Q: The target is a multi-ubiquitin domain-containing protein from Methylosinus: MESRIKLIDVDRPDEPLEVEVERVMESTLRVLVPNTVIRFELRRPSEDAPFEGAVGGRYFIFEPQPRASEPSASKIKTRRK

The starting minibinder is: GPFNKIVSKAKMKEVMKIFDRLADDLFKEEDMKEVERRAKKARKAGKKGVTARELLNRLTEIAKLIPGEETARQIVETFRILLAQQ

Backbone model:
């Protein structure tokens, strides 16, 4: 995961919030708003769900981009079959 | 102490740039007219010469409009640190 990510506000999708990733856990991201001491967490209920969290008056979602640094064996093998 | 100094023009510009970004990022849209009104007053005070203490007080009053007490506190602390660096 990159050290800076963009969080998407579903009510204002053209105005994402850029944050610094301070800690990555399986179901939690802790992030920092750049040039501030504002920290908050995003959580996901499962590995298949996006992270989500609120700060201030806005609600944000983050979907980590899958990166094939380790190929998924089941995905490669099945190829839709 | 350090908060009795008049905020420099350069520091004022830096503080208000960060404030404007945070306002766009964190305040509810319904509060934005009042937030912008108060920010304009803070800029006007800065043009006349405002102490770091007074500017922090003005920004603290604006931060009270933010949902979430912890977030509001973090906003105030951000500006306290930034103003202490002048």
């Amino acid at each position: 995961m990159e050290s800076r990510i963009k969080l998407i506000d579903v009510d204002r999708p053209d105005e994402p919030l850029e944050v610094e990733v301070e800690r990555v856990m399986e179901s939690t991201l802790r992030v920092l708003v750049p040039n501030t001491v504002i920290r908050f967490e995003l959580r996901r209920p499962s590995e298949d769900a996006p992270f989500e969290g609120a700060v201030g008056g806005r609600y944000f979602i983050f979907e980590p981009q899958p990166r094939a640094s380790e190929p998924s064996a089941s995905k490669i093998k099945t190829r839709r079959k | 102490g350090p908060f009795n100094k008049i905020v420099s023009k350069a520091k004022m510009k830096e503080v208000m740039k960060i404030f404007d970004r945070l306002a766009d990022d964190l305040f509810k849209e319904e509060d934005m007219k009042e937030v912008e009104r108060r920010a304009k007053k803070a800029r006007k005070a800065g043009k006349k010469g405002v102490t770091a203490r007074e500017l922090l007080n003005r920004l603290t009053e604006i931060a009270k409009l933010i949902p979430g007490e912890e977030t509001a506190r973090q906003i105030v602390e951000t500006f306290r640190i930034l103003l202490a660096q002048q």

A: All structures and binding outcomes here are computed predictions, untested by experiment.

Q: Binder R21 in helix 1 hydrogen-bonds to the backbone of target P34, and Q74 in helix 4 rests against target I38. Might the R21→A, Q74→I candidate be expected to bind more poorly?

A: Yes, much poorer binding is expected, with no reliable pose. Either lost side chain could be responsible.

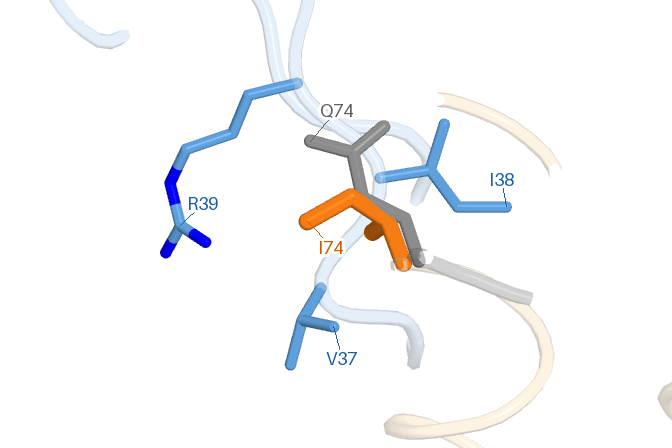
Q74→I is overlaid on the earlier pose near target V37, I38 and R39, with the old side chain gray, the new orange and target residues blue. Only one of the repeated predictions is pictured each time, with dashes for its possible hydrogen bonds; only those that persist from model to model count as bonds in the text.

Q: Binder L26 in helix 1 touches target V55 and shares a backbone hydrogen bond with G57. Is L26→Q with R21→Q a poorer binder than the running best?

A: Yes, far poorer in the prediction, and its placement is uncertain. Polar glutamine may suit target V55 less than leucine does.

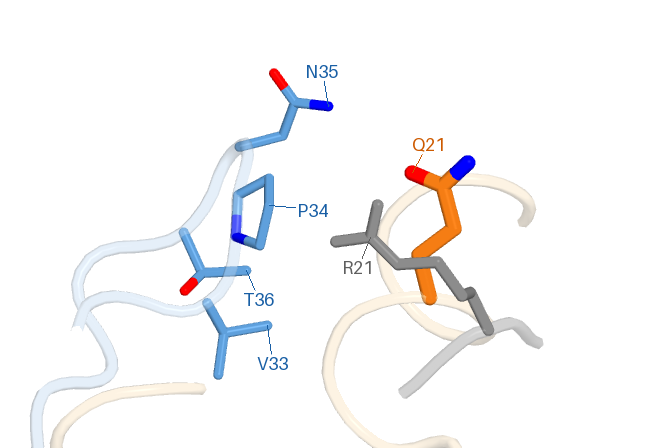
R21→Q is overlaid on the earlier pose near target P34, N35 and T36.

Q: Binder L22 in helix 1 lies against target T36 and I38. What does L22→F with L26→M do to the strength of the complex?

A: It greatly weakens the modelled complex, leaving no clear pose. Both substitutions stay hydrophobic, so shape may matter.

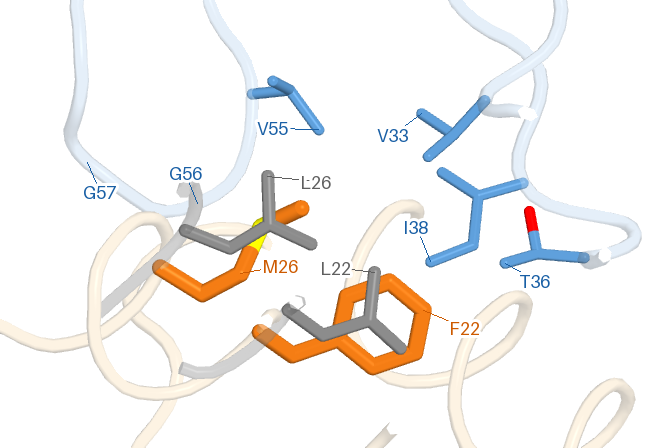
L22→F and L26→M appear with target T36, I38 and V55.

Q: Say what R21→A with Q74→V does to the interaction, given the original contacts with target P34 and I38.

A: It is predicted to loosen sharply, without a dependable arrangement. Both shorter side chains may lack the necessary reach.

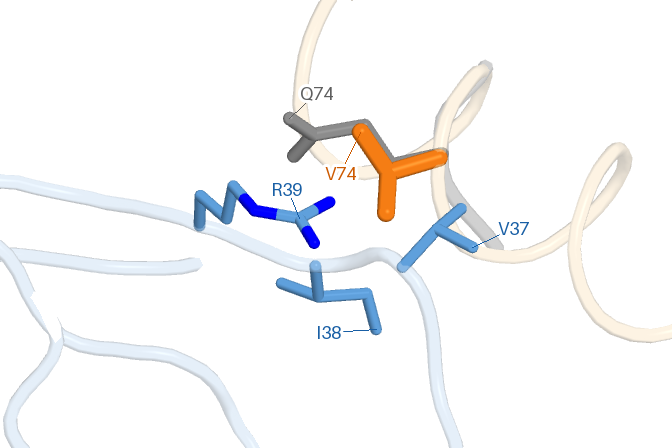
Q74→V is overlaid on the earlier pose near target V37, I38 and R39.

Q: Binder D25 in helix 1 touches target L17, and its backbone hydrogen-bonds to target R58. What happens to binding with D25→Y and L26→N?

A: Predicted binding gets much weaker, and no pose is convincing. Tyrosine may be too bulky, or asparagine too polar beside target V55.

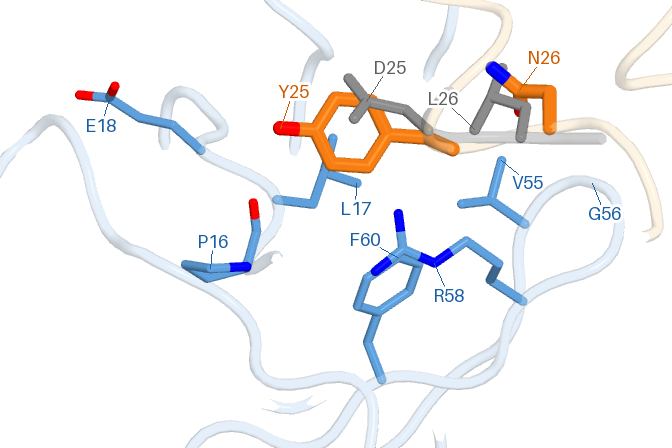
D25→Y and L26→N are overlaid on the earlier pose near target L17, V55 and F60.

Q: Binder loop residue I66 touches target G56, while T78 in helix 4 meets target T36 and hydrogen-bonds to V37's backbone. Might I66→H with T78→Q bind more poorly?

A: Yes, far poorer binding is expected. The new contacts are uncertain, but losing threonine's closely placed hydroxyl could contribute.

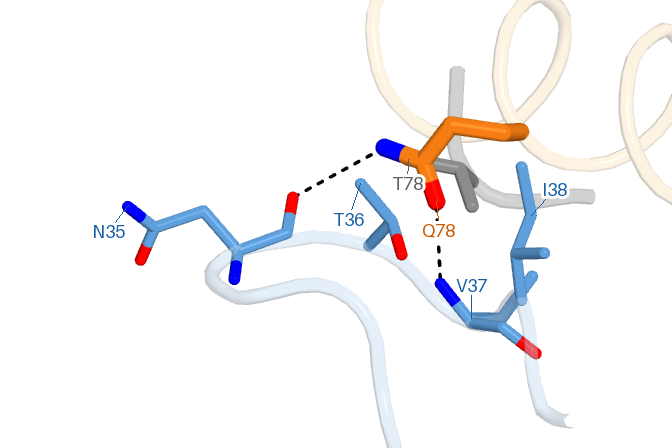
T78→Q appears with target T36, V37 and I38.

Q: Binder I18 in helix 1 grazes target N35. Is I18→T, with Q74→F at the target I38 contact, a poorer binder than the running best?

A: Yes, it is predicted to be much poorer and cannot be placed reliably. The ring may fit badly, though its effect is not isolated.

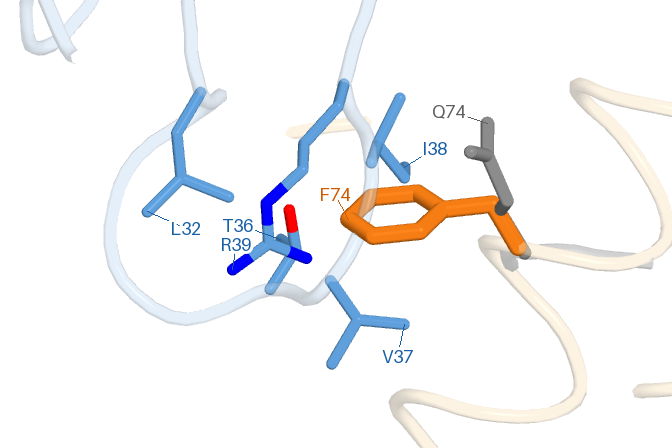
Q74→F is overlaid on the earlier pose near target V37, I38 and R39.

Q: Binder R21 and T78 both hydrogen-bond to the target's backbone. What does R21→N with T78→R do to the complex's strength?

A: Its computed strength falls steeply, with no settled pose. Arginine may crowd the space threonine occupies. The start remains the running best.

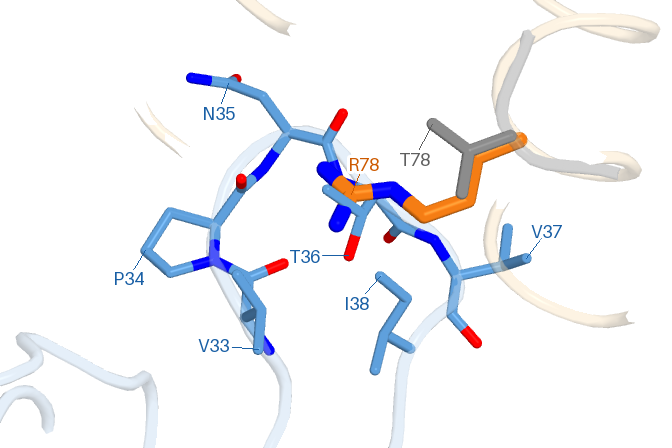
T78→R is overlaid on the earlier pose near target N35, T36 and V37.

Q: Say what I18→L with D25→L does to the interaction, where the old residues meet target N35, L17 and R58.

A: It tightens the predicted interaction, and both substitutions enter the running best. Binder L18 still only grazes target N35, but L25 nestles against target L17, V33, V55 and F60 and makes a backbone hydrogen bond with G57. Covering this hydrophobic patch with leucine instead of a charged aspartate probably helps, even though binder L26 and I66 lose their packing against target V55 and G56, respectively.

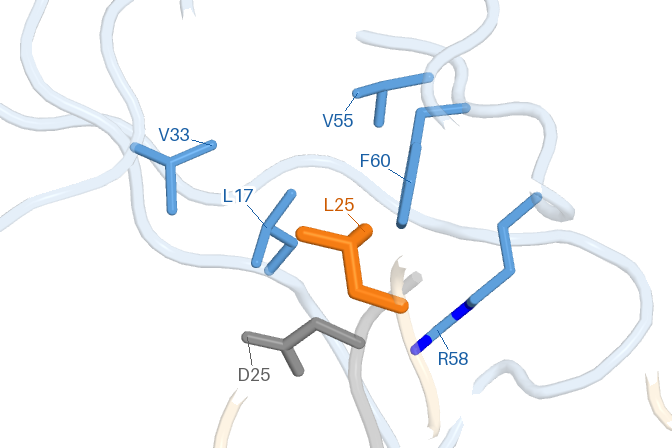
D25→L appears with target L17, V33, V55, R58 and F60.

Q: Binder T71 in helix 4 lightly contacts target I38, V55 and G56. What happens to binding if we go with T71→D?

A: It is expected to get far weaker, with no trustworthy pose. A charge beside these nonpolar residues is probably costly to shield from water.

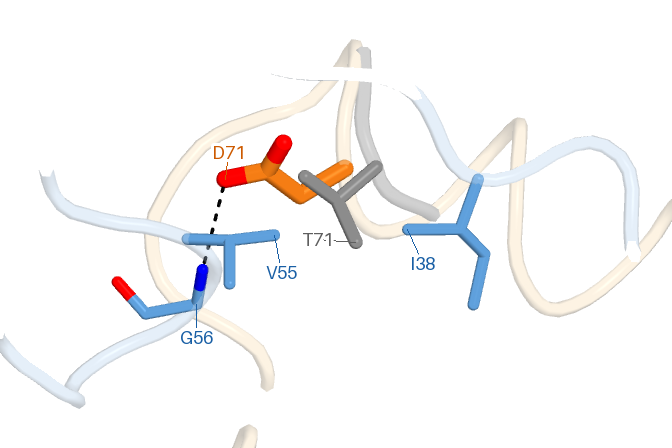
T71→D appears with target I38, V55 and G56.

Q: Binder loop residue F27 brushes target G57, and Q74 now touches target V37 and I38 and hydrogen-bonds to R39's backbone. Might F27→K with Q74→W bind more poorly?

A: Yes, much poorer binding is expected, and the arrangement is unresolved. Tryptophan may fail to reproduce glutamine's hydrogen bond, or lysine may unsettle the binder's loop.

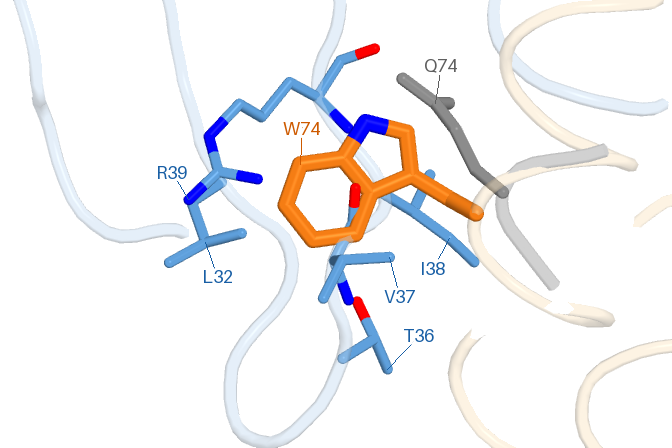
Q74→W is overlaid on the earlier pose near target V37, I38 and R39.

Q: Binder L25 covers the hydrophobic patch, and F27 borders target G57. Is L25→H with F27→H a poorer binder than the running best?

A: Yes, far poorer by prediction, with no clear placement. Polar histidine plausibly suits that patch less than leucine.

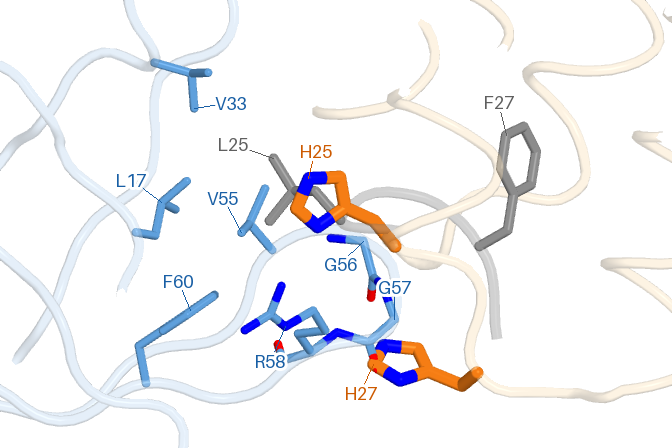
L25→H and F27→H are overlaid on the earlier pose near target L17, V55, G57 and F60.

Q: Binder K13 in helix 1 has no lasting target contact, and R21 now only skims target P34, N35 and T36. What does K13→E with R21→Q do to the complex's strength?

A: It strengthens the modelled complex, and both are carried forward. Neither new residue steadily touches the target, so contacts do not explain the gain.

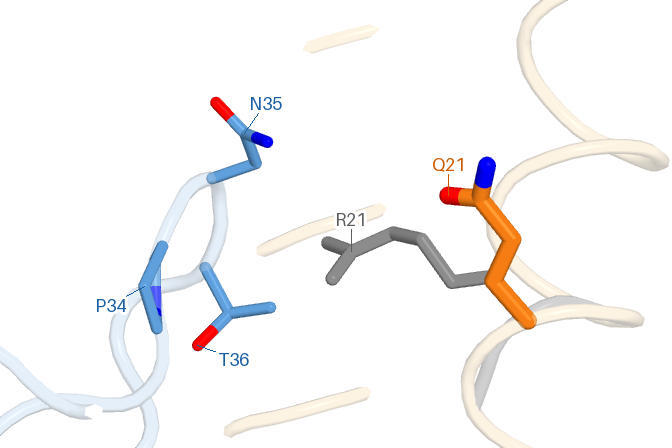
R21→Q appears with target P34, N35 and T36.

Q: Binder I75 in helix 4 sits against target I38. Say what I75→F does to the interaction.

A: It tightens the predicted interaction greatly and joins the running best. F75 itself only brushes target I38, but binder L22 regains its packing there. The ring may help indirectly by adjusting how the binder's helices sit.

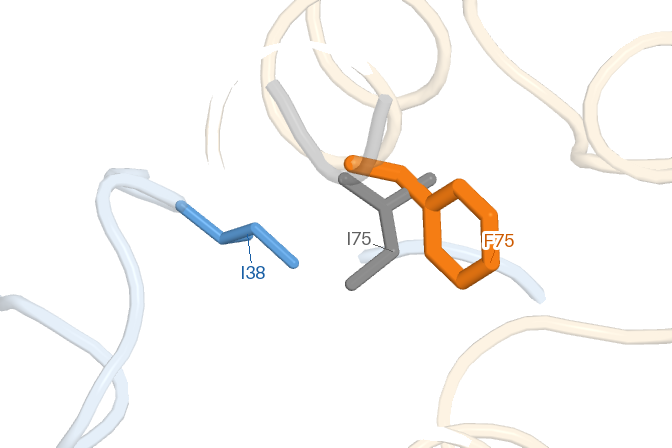
I75→F appears with target I38.

Q: Binder K41 in helix 2 and R58 in helix 3 lack persistent target contacts. What happens to binding with K41→E and R58→L?

A: Predicted binding is roughly unchanged, probably because both positions remain outside the interface. Neither substitution is kept.

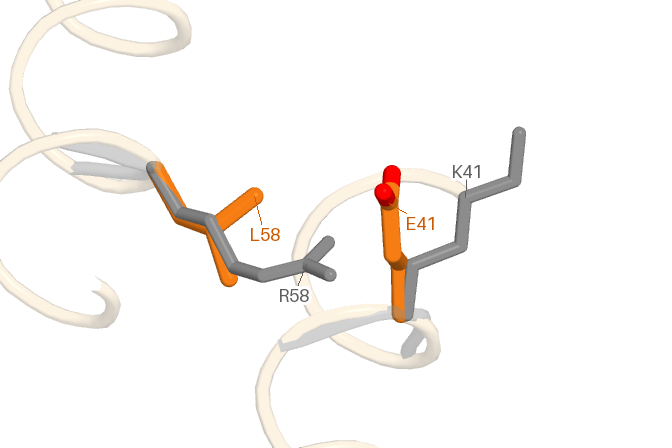
K41→E and R58→L appear with no target residue close enough to draw.

Q: Binder L22 meets target T36 and I38, and E77 in helix 4 touches target V37. Might L22→S with E77→F bind more poorly?

A: Yes, far poorer binding is expected, without a reliable pose. Small, polar serine probably forfeits leucine's packing, though phenylalanine could also interfere.

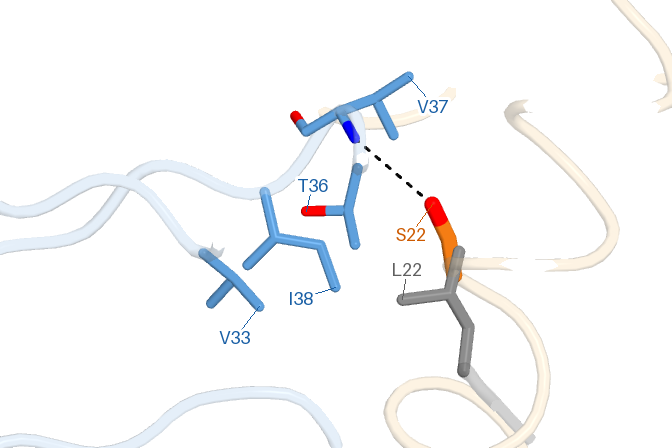
L22→S appears with target V33, T36, V37 and I38.

Q: Binder L25 covers the patch around target V55, and Q74 bonds to target R39's backbone. Is L25→A with Q74→I a poorer binder than the running best?

A: Yes, it is predicted to be much poorer, with uncertain contacts. Alanine may leave the patch exposed, and isoleucine's side chain cannot hydrogen-bond.

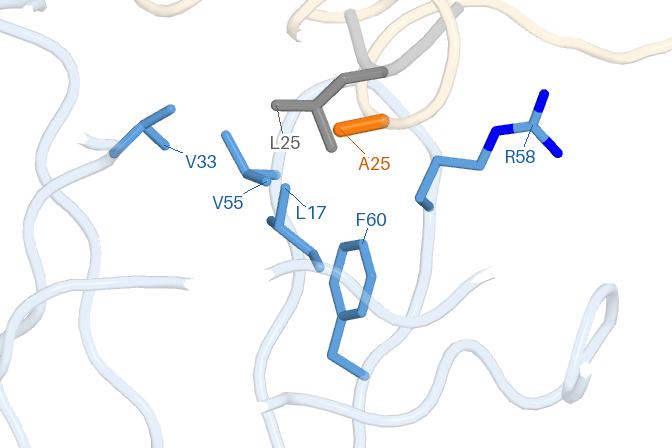
L25→A appears with target L17, V33, V55 and F60.

Q: Which candidate is best overall?

A: The one carrying K13→E, I18→L, R21→Q, D25→L and I75→F has a confidently modelled interface and is predicted to bind far better than the start: GPFNKIVSKAKMEEVMKLFDQLADLLFKEEDMKEVERRAKKARKAGKKGVTARELLNRLTEIAKLIPGEETARQFVETFRILLAQQ

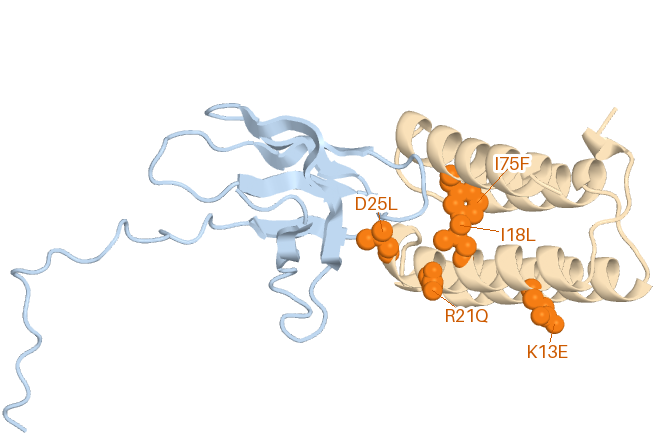
The final complex shows the target in pale blue and the binder in pale orange, with side chains that differ from the start as orange spheres.

Q: What does this target want from a binder?

A: The predictions favor leucine at binder position 25, covering target L17, V33, V55 and F60, and at 22, against target T36 and I38, with phenylalanine at 75 perhaps supporting the fit.

Polar contacts surround this packing. Binder Q74 and T78 hydrogen-bond to the backbone of target R39 and V37, while the backbones of binder L25 and L26 engage target G57. Binder D24 forms salt bridges with target R12 and R58, despite lying near target E15, though no candidate tests it.

The predictions disfavor aspartate at binder position 71. They also argue against small or polar residues at 22 and 25, and against replacing L26, Q74 or T78, although that evidence comes from paired substitutions.